Biochemist: The target is a SocA family protein from Burkholderiales: MHEPRTAAKTMLVEADRAGLALTNLKLQKLLYLAHGLMLARHGRPLVNETFKAWKYGPVLESLYHRIKVFGTDAMSADDPFIKPWPELPADAADARRAIADVLAQFGRMSSSGLVNLSHAPQGPWERVYTADTASSEISDESIEDYFRQYLVDAA

The starting design is this minibinder: MSERERRRERIKRLAREALREFGGGTISILIILPLLYSSSPAQREIARYADRALREEISVEEMEREFRRILRKYRR

Structural biologist: Every structure and binding outcome here is predicted from a modeled interface, not measured.

Biochemist: Would a binder with isoleucine 31 to glycine, leucine 33 to arginine and tyrosine 37 to methionine bind better or worse than the starting design?

Structural biologist: Far worse, by prediction, with no reliable placement on the target. Originally, binder Ile31 hydrogen-bonds backbone to backbone with target Tyr150, Leu33 nestles against target Phe106, Leu117, Phe147 and Tyr150, and Tyr37 covers target Met109, Gly113, Asn116 and Leu117. Burying arginine among hydrophobic residues could be costly, but no edit is isolated.

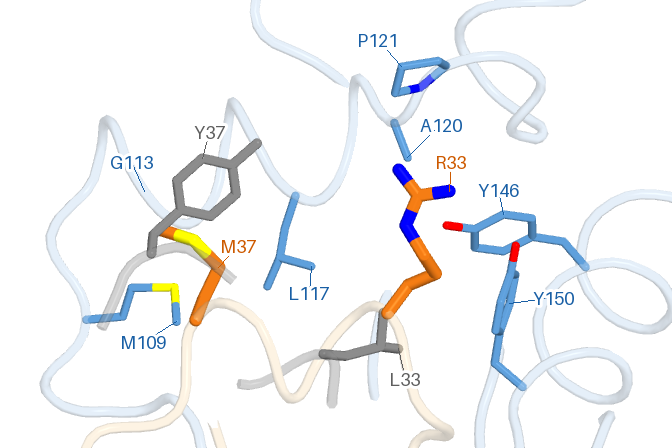
Leucine 33 to arginine and tyrosine 37 to methionine near target Met109, Leu117 and Tyr150, with old side chains gray, new ones orange and target residues blue. Throughout, dashed lines are the polar contacts of just the one model drawn; the text goes by what most predictions agree on, which may be fewer bonds.

Biochemist: Would you expect arginine 16 to lysine, serine 28 to glutamine and leucine 30 to isoleucine to loosen the hold?

Structural biologist: Yes, the predicted hold loosens sharply, leaving no trustworthy pose. Binder Arg16 and Ser28 only graze target Val152, whereas Leu30 fills a pocket of target Leu37, Phe106, Phe147, Tyr150 and Leu151. Isoleucine's branching near the backbone might fit poorly there, though the edits come together.

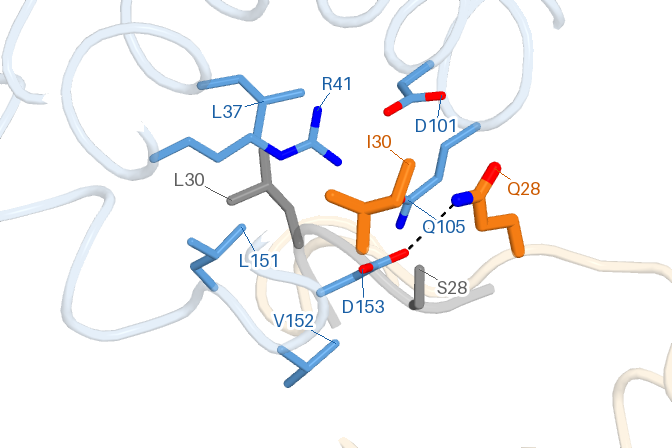
Leucine 30 to isoleucine and serine 28 to glutamine near target Leu37, Leu151 and Val152.

Biochemist: If I introduce serine 28 to threonine, does binding go down?

Structural biologist: No, predicted binding holds steady. Threonine brushes target Val152, as serine does, and also Gln105, so its extra methyl seems to add little. Serine stays.

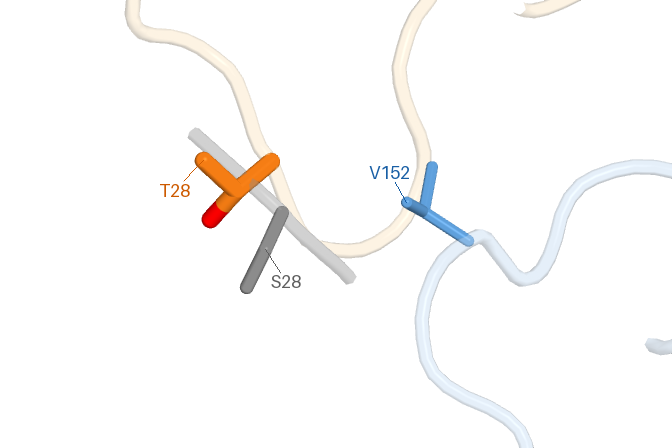
Serine 28 to threonine beside target Val152.

Biochemist: Does tyrosine 37 to leucine improve affinity?

Structural biologist: No, predicted affinity drops steeply, and no dependable complex forms. Leucine may lack the reach or polar tip that suits the target patch around Met109 and Asn116.

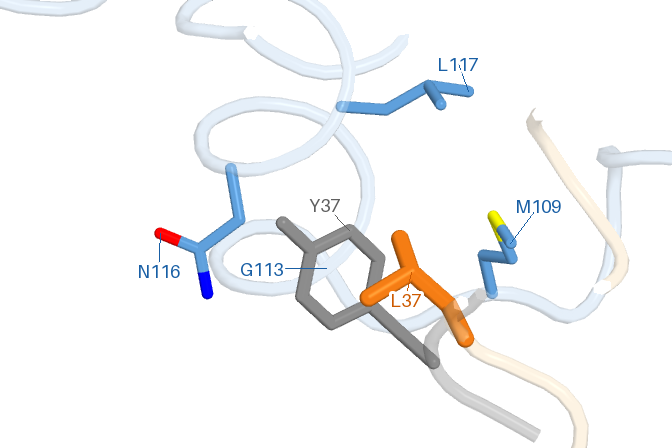
Tyrosine 37 to leucine near target Met109, Gly113, Asn116 and Leu117.

Biochemist: Should leucine 30 to phenylalanine bind worse than the running best?

Structural biologist: No, it should bind better, and it becomes the running best. Phenylalanine keeps leucine's pocket contacts and adds a backbone hydrogen bond to target Gln105. Binder Ile29 also gains contact with target Val102 and Phe106. The larger ring plausibly fills this aromatic pocket more fully.

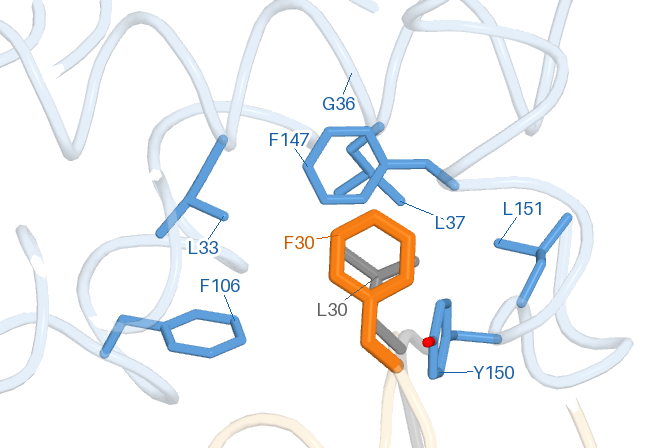
Leucine 30 to phenylalanine among target Leu37, Phe106, Phe147 and Tyr150.

Biochemist: Estimate whether isoleucine 31 to alanine improves, impairs or maintains binding.

Structural biologist: It likely impairs binding severely. The side-chain contact and backbone hydrogen bond with target Tyr150 dwindle to a light touch, and binder Leu33 loses target Phe106. In this design, isoleucine may help seat the loop, and it stays.

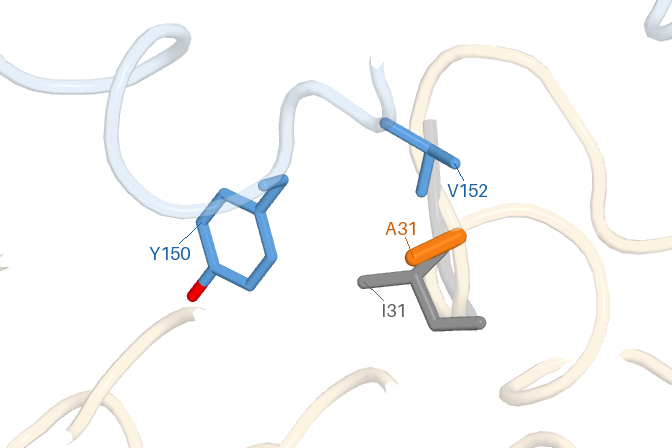
Isoleucine 31 to alanine beside target Tyr150 and Val152.

Biochemist: Would tyrosine 37 to glutamate bind better or worse than the running best?

Structural biologist: Better, as modeled, so it carries forward. Tyrosine by now contacts only target Asn116 and Leu117; glutamate also reaches Met109 and Gly113 and hydrogen-bonds to Asn116. Binder Leu36 takes over target Leu117 from Leu33. A long side chain with a polar end seems to suit this patch.

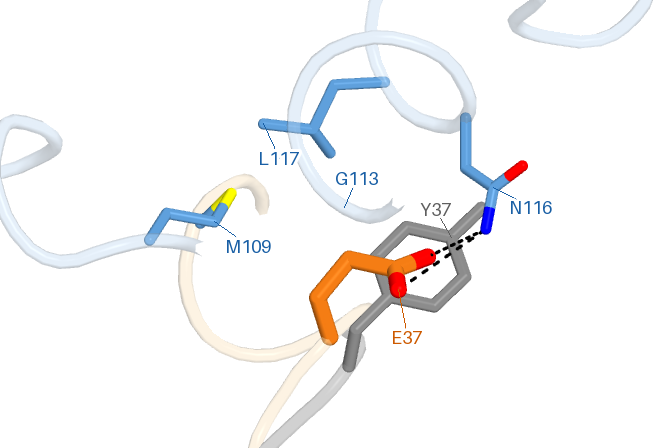
Tyrosine 37 to glutamate near target Met109, Gly113, Asn116 and Leu117.

Biochemist: Would you expect glutamate 9 to phenylalanine to loosen the hold?

Structural biologist: No, the predicted hold is unchanged. Glutamate skims target Ala154, while phenylalanine leans on Asp153, which also gains a salt bridge with binder Lys12. These additions may be too peripheral to matter, and glutamate remains.

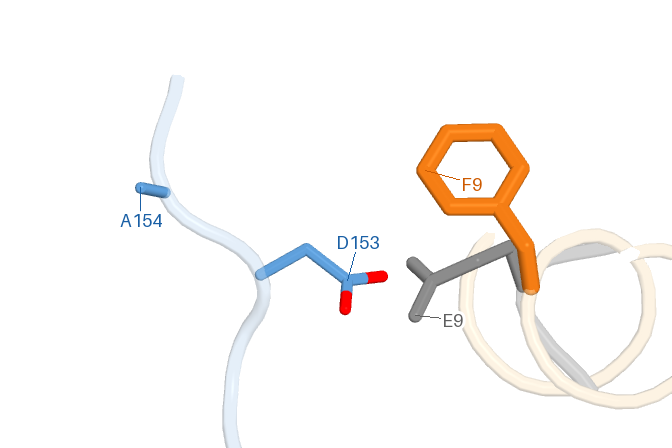
Glutamate 9 to phenylalanine near target Asp153 and Ala154.

Biochemist: With lysine 12 to isoleucine, proline 34 to glycine and glutamate 37 to aspartate, does binding go down?

Structural biologist: Yes, predicted binding plunges. Binder position 12 loses its hydrogen bond to target Leu151's backbone, glycine gives up proline's snug contact with target Gln105 and Phe106, and the shorter aspartate retains only target Met109. Binder Ile31's backbone bond goes too. Any of the edits could contribute.

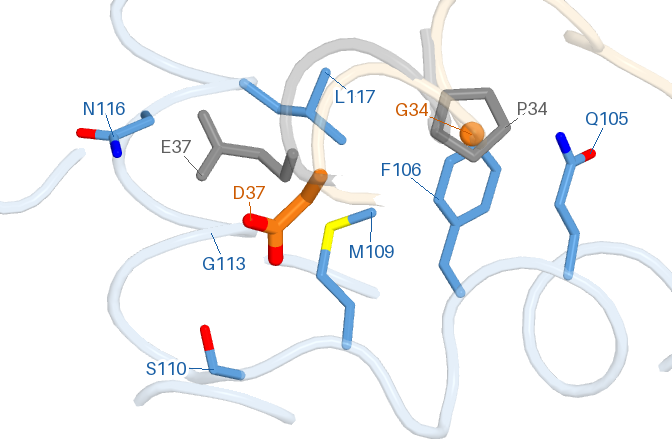
Glutamate 37 to aspartate and proline 34 to glycine near target Phe106, Met109 and Asn116.

Biochemist: With Glu37 now in the binder, does isoleucine 31 to alanine improve affinity?

Structural biologist: No, predicted affinity is steady. This time alanine preserves the backbone hydrogen bond to target Tyr150, suggesting that the bond matters more than the side chain, and that an edit's effect depends on its surroundings. Isoleucine is retained.

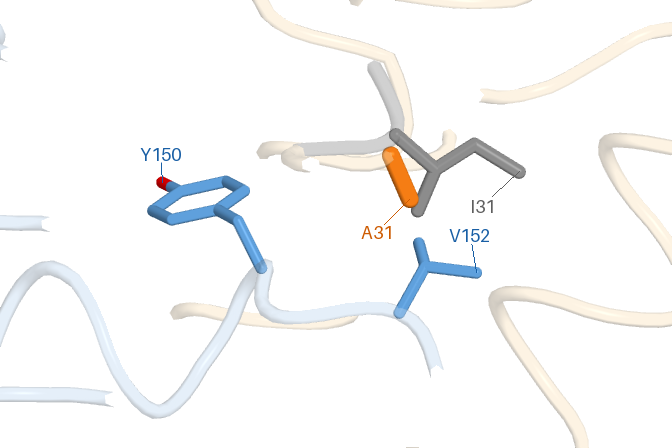
Isoleucine 31 to alanine next to target Tyr150 and Val152.

Biochemist: Should threonine 26 to serine bind worse than the running best?

Structural biologist: No, it should bind about the same. Neither residue makes lasting contact with the target, so threonine stays.

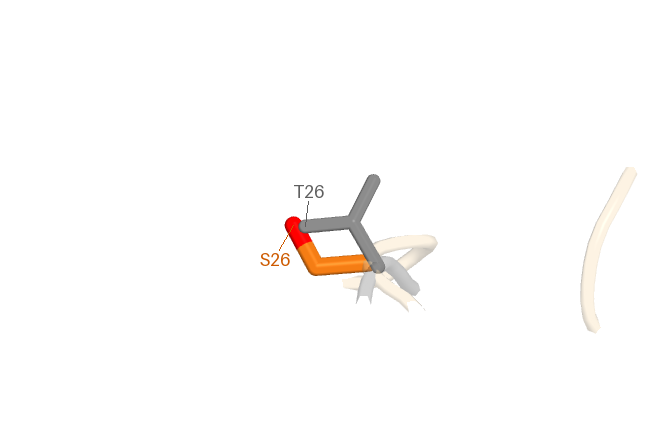
Threonine 26 to serine, with no target residue close enough to draw.

Biochemist: What is your estimate for threonine 26 to serine together with isoleucine 29 to glycine and leucine 54 to isoleucine?

Structural biologist: They likely improve binding greatly, giving a new running best. Glycine sheds isoleucine's contacts with target Leu37, Asp101, Val102 and Gln105 but keeps the backbone bond to Val152. Binder Ser26 and the backbone of Ser28 now hydrogen-bond to target Gln105, and Ile54 touches target Gln149 as well as Tyr150. Binder Glu37 loses its hydrogen bond, so that is apparently dispensable. Glycine may let the loop settle closer, but all we can separate is that serine alone made no difference.

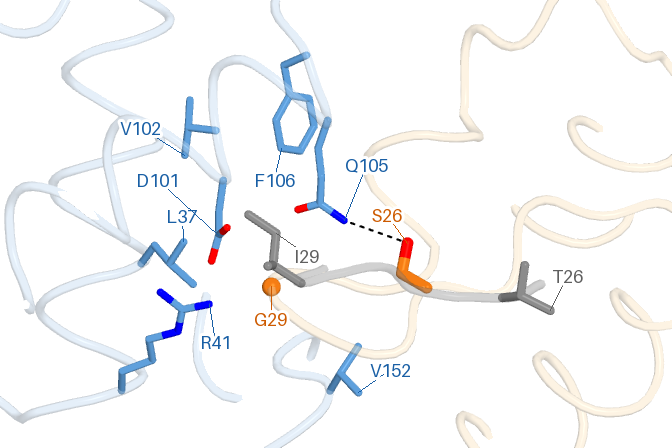
Isoleucine 29 to glycine and threonine 26 to serine near target Asp101, Gln105 and Val152.

Biochemist: Would aspartate 51 to glutamate bind better or worse than the running best?

Structural biologist: Far worse, the prediction says. Aspartate, on the binder's second helix, rests against target Tyr150 and hydrogen-bonds to it. Glutamate hardly meets that residue; the same charge on a longer arm probably misses the geometry.

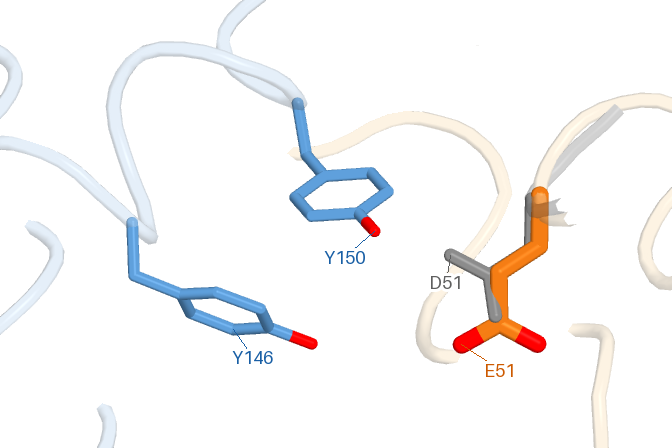
Aspartate 51 to glutamate near target Tyr146 and Tyr150.

Biochemist: Would you expect reverting phenylalanine 30 to leucine to loosen the hold?

Structural biologist: Yes, the modeled hold loosens greatly. Leucine still occupies the pocket, but binder Ser26 and Ser28 lose their bonds to target Gln105, and Ile31 its backbone bond to target Tyr150. The ring may position the whole loop.

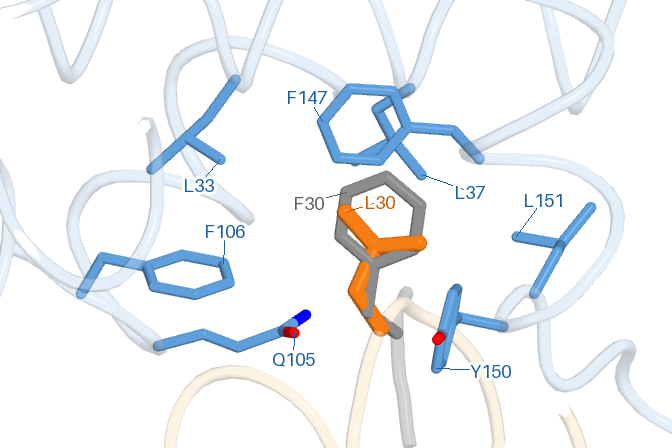
Phenylalanine 30 to leucine among target Leu37, Phe106, Phe147 and Tyr150.

Biochemist: If I introduce aspartate 51 to serine, does binding go down?

Structural biologist: Yes, predicted binding falls a long way. Serine loses the hydrogen bond to target Tyr150, and binder Ser26 and Ile31 lose theirs with the target too. Taken with glutamate's result, this suggests that both aspartate's length and its carboxylate matter.

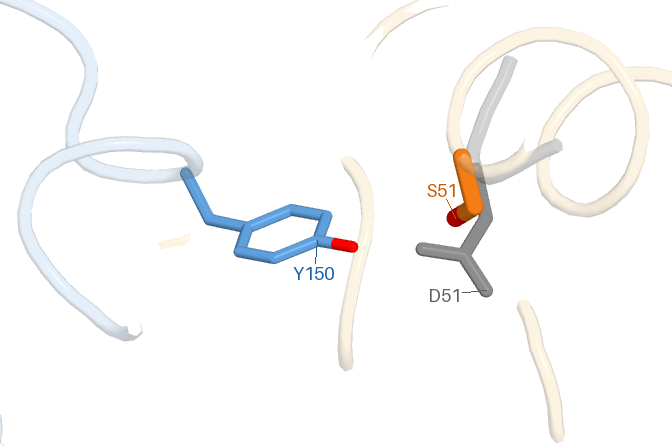
Aspartate 51 to serine beside target Tyr150.

Biochemist: Do glycine 29 to asparagine, proline 34 to phenylalanine and glutamate 37 to tyrosine improve affinity?

Structural biologist: No, computed affinity drops heavily, without a credible bound arrangement. Each adds bulk, which might crowd the loop against target Val152, Phe106 or Met109, but their effects cannot be separated.

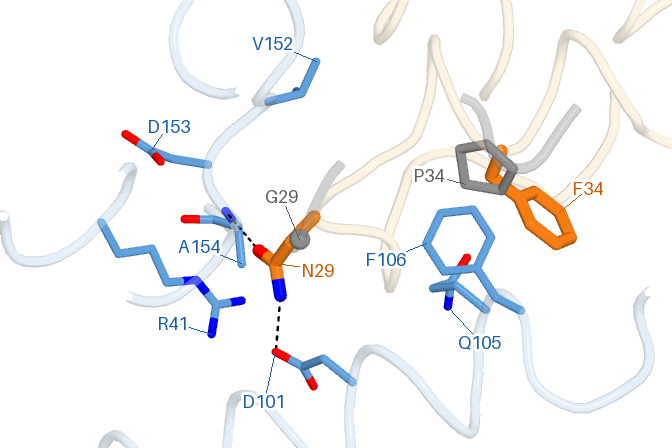
Glycine 29 to asparagine and proline 34 to phenylalanine near target Gln105, Phe106 and Val152.

Biochemist: Should phenylalanine 30 to tyrosine, proline 34 to glycine and glutamate 37 to lysine bind worse than the running best?

Structural biologist: Yes, it should bind much worse, and its placement is uncertain. A hydroxyl in the target's hydrophobic pocket, a floppier loop or a reversed charge beside target Met109 could each be responsible.

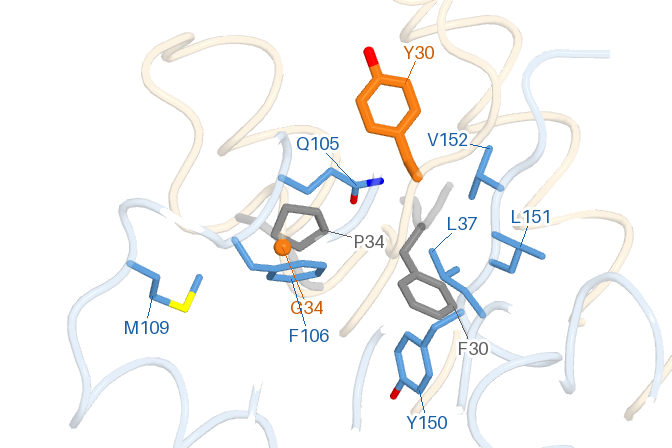
Phenylalanine 30 to tyrosine and proline 34 to glycine near target Leu37, Phe106 and Tyr150.

Biochemist: Estimate the effect of isoleucine 32 to phenylalanine, leucine 36 to aspartate and aspartate 51 to isoleucine.

Structural biologist: They likely impair binding badly, and no convincing pose emerges. Binder Ile32 and Asp51 both sit against target Tyr150, while Leu36 only grazes target Leu117. Isoleucine cannot supply aspartate's hydrogen bond, though the other edits may also hurt.

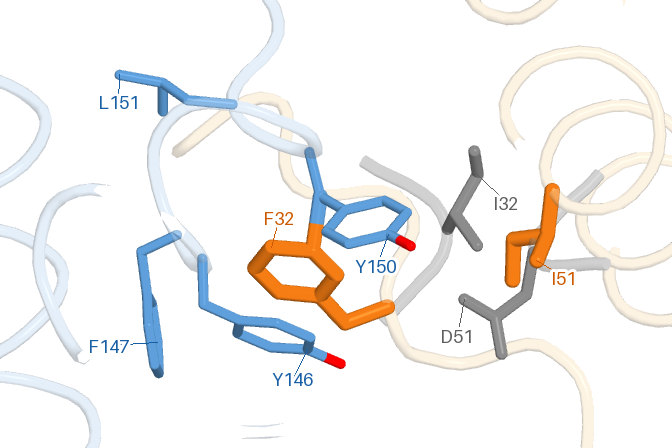
Isoleucine 32 to phenylalanine and aspartate 51 to isoleucine near target Phe147 and Tyr150.

Biochemist: Would proline 34 to methionine bind better or worse than the running best?

Structural biologist: Far worse, as predicted. Methionine still lies against target Gln105 and Phe106, yet binder Ser26 and Ile31 lose their hydrogen bonds to the target. Proline's rigidity probably keeps the loop in shape.

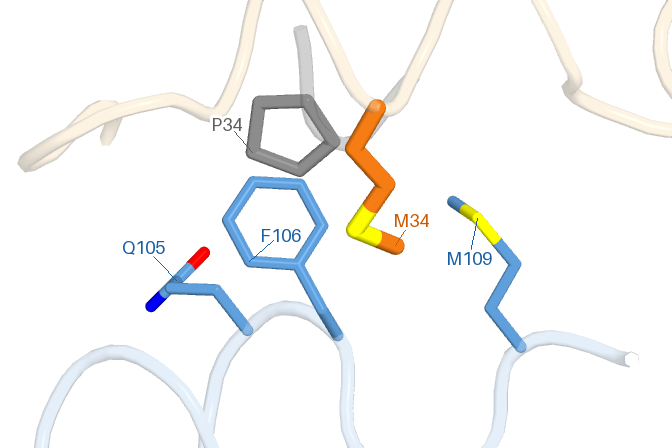
Proline 34 to methionine near target Gln105, Phe106 and Met109.

Biochemist: Which design is best overall?

Structural biologist: The one combining threonine 26 to serine, isoleucine 29 to glycine, leucine 30 to phenylalanine, tyrosine 37 to glutamate and leucine 54 to isoleucine. It is predicted to bind far better than the start, with a confidently modeled interface: MSERERRRERIKRLAREALREFGGGSISGFIILPLLESSSPAQREIARYADRAIREEISVEEMEREFRRILRKYRR

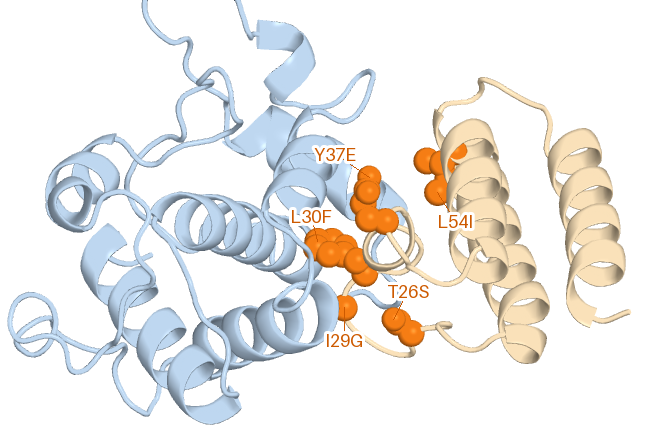
The whole final complex, with the target pale blue, the binder pale orange and side chains differing from the start as orange spheres.

Biochemist: What does this target want from a binder?

Structural biologist: The predictions favor a well-shaped loop with phenylalanine at binder position 30 and a hydrophobic residue like leucine at 33, both against target Phe106, Phe147 and Tyr150. They favor backbone bonds from binder positions 29 and 31 to target Val152 and Tyr150, proline at 34, glutamate at 37 by target Met109, and aspartate at 51 bonding to target Tyr150. Binder Ser26, Gly29 and Ile54 are supported only as a set, while positions 9 and 28 tolerate the single edits tried. The predictions argue against leucine at 30 or 37, replacing Pro34, resizing Asp51, and anything that disturbs the loop's hydrogen bonds.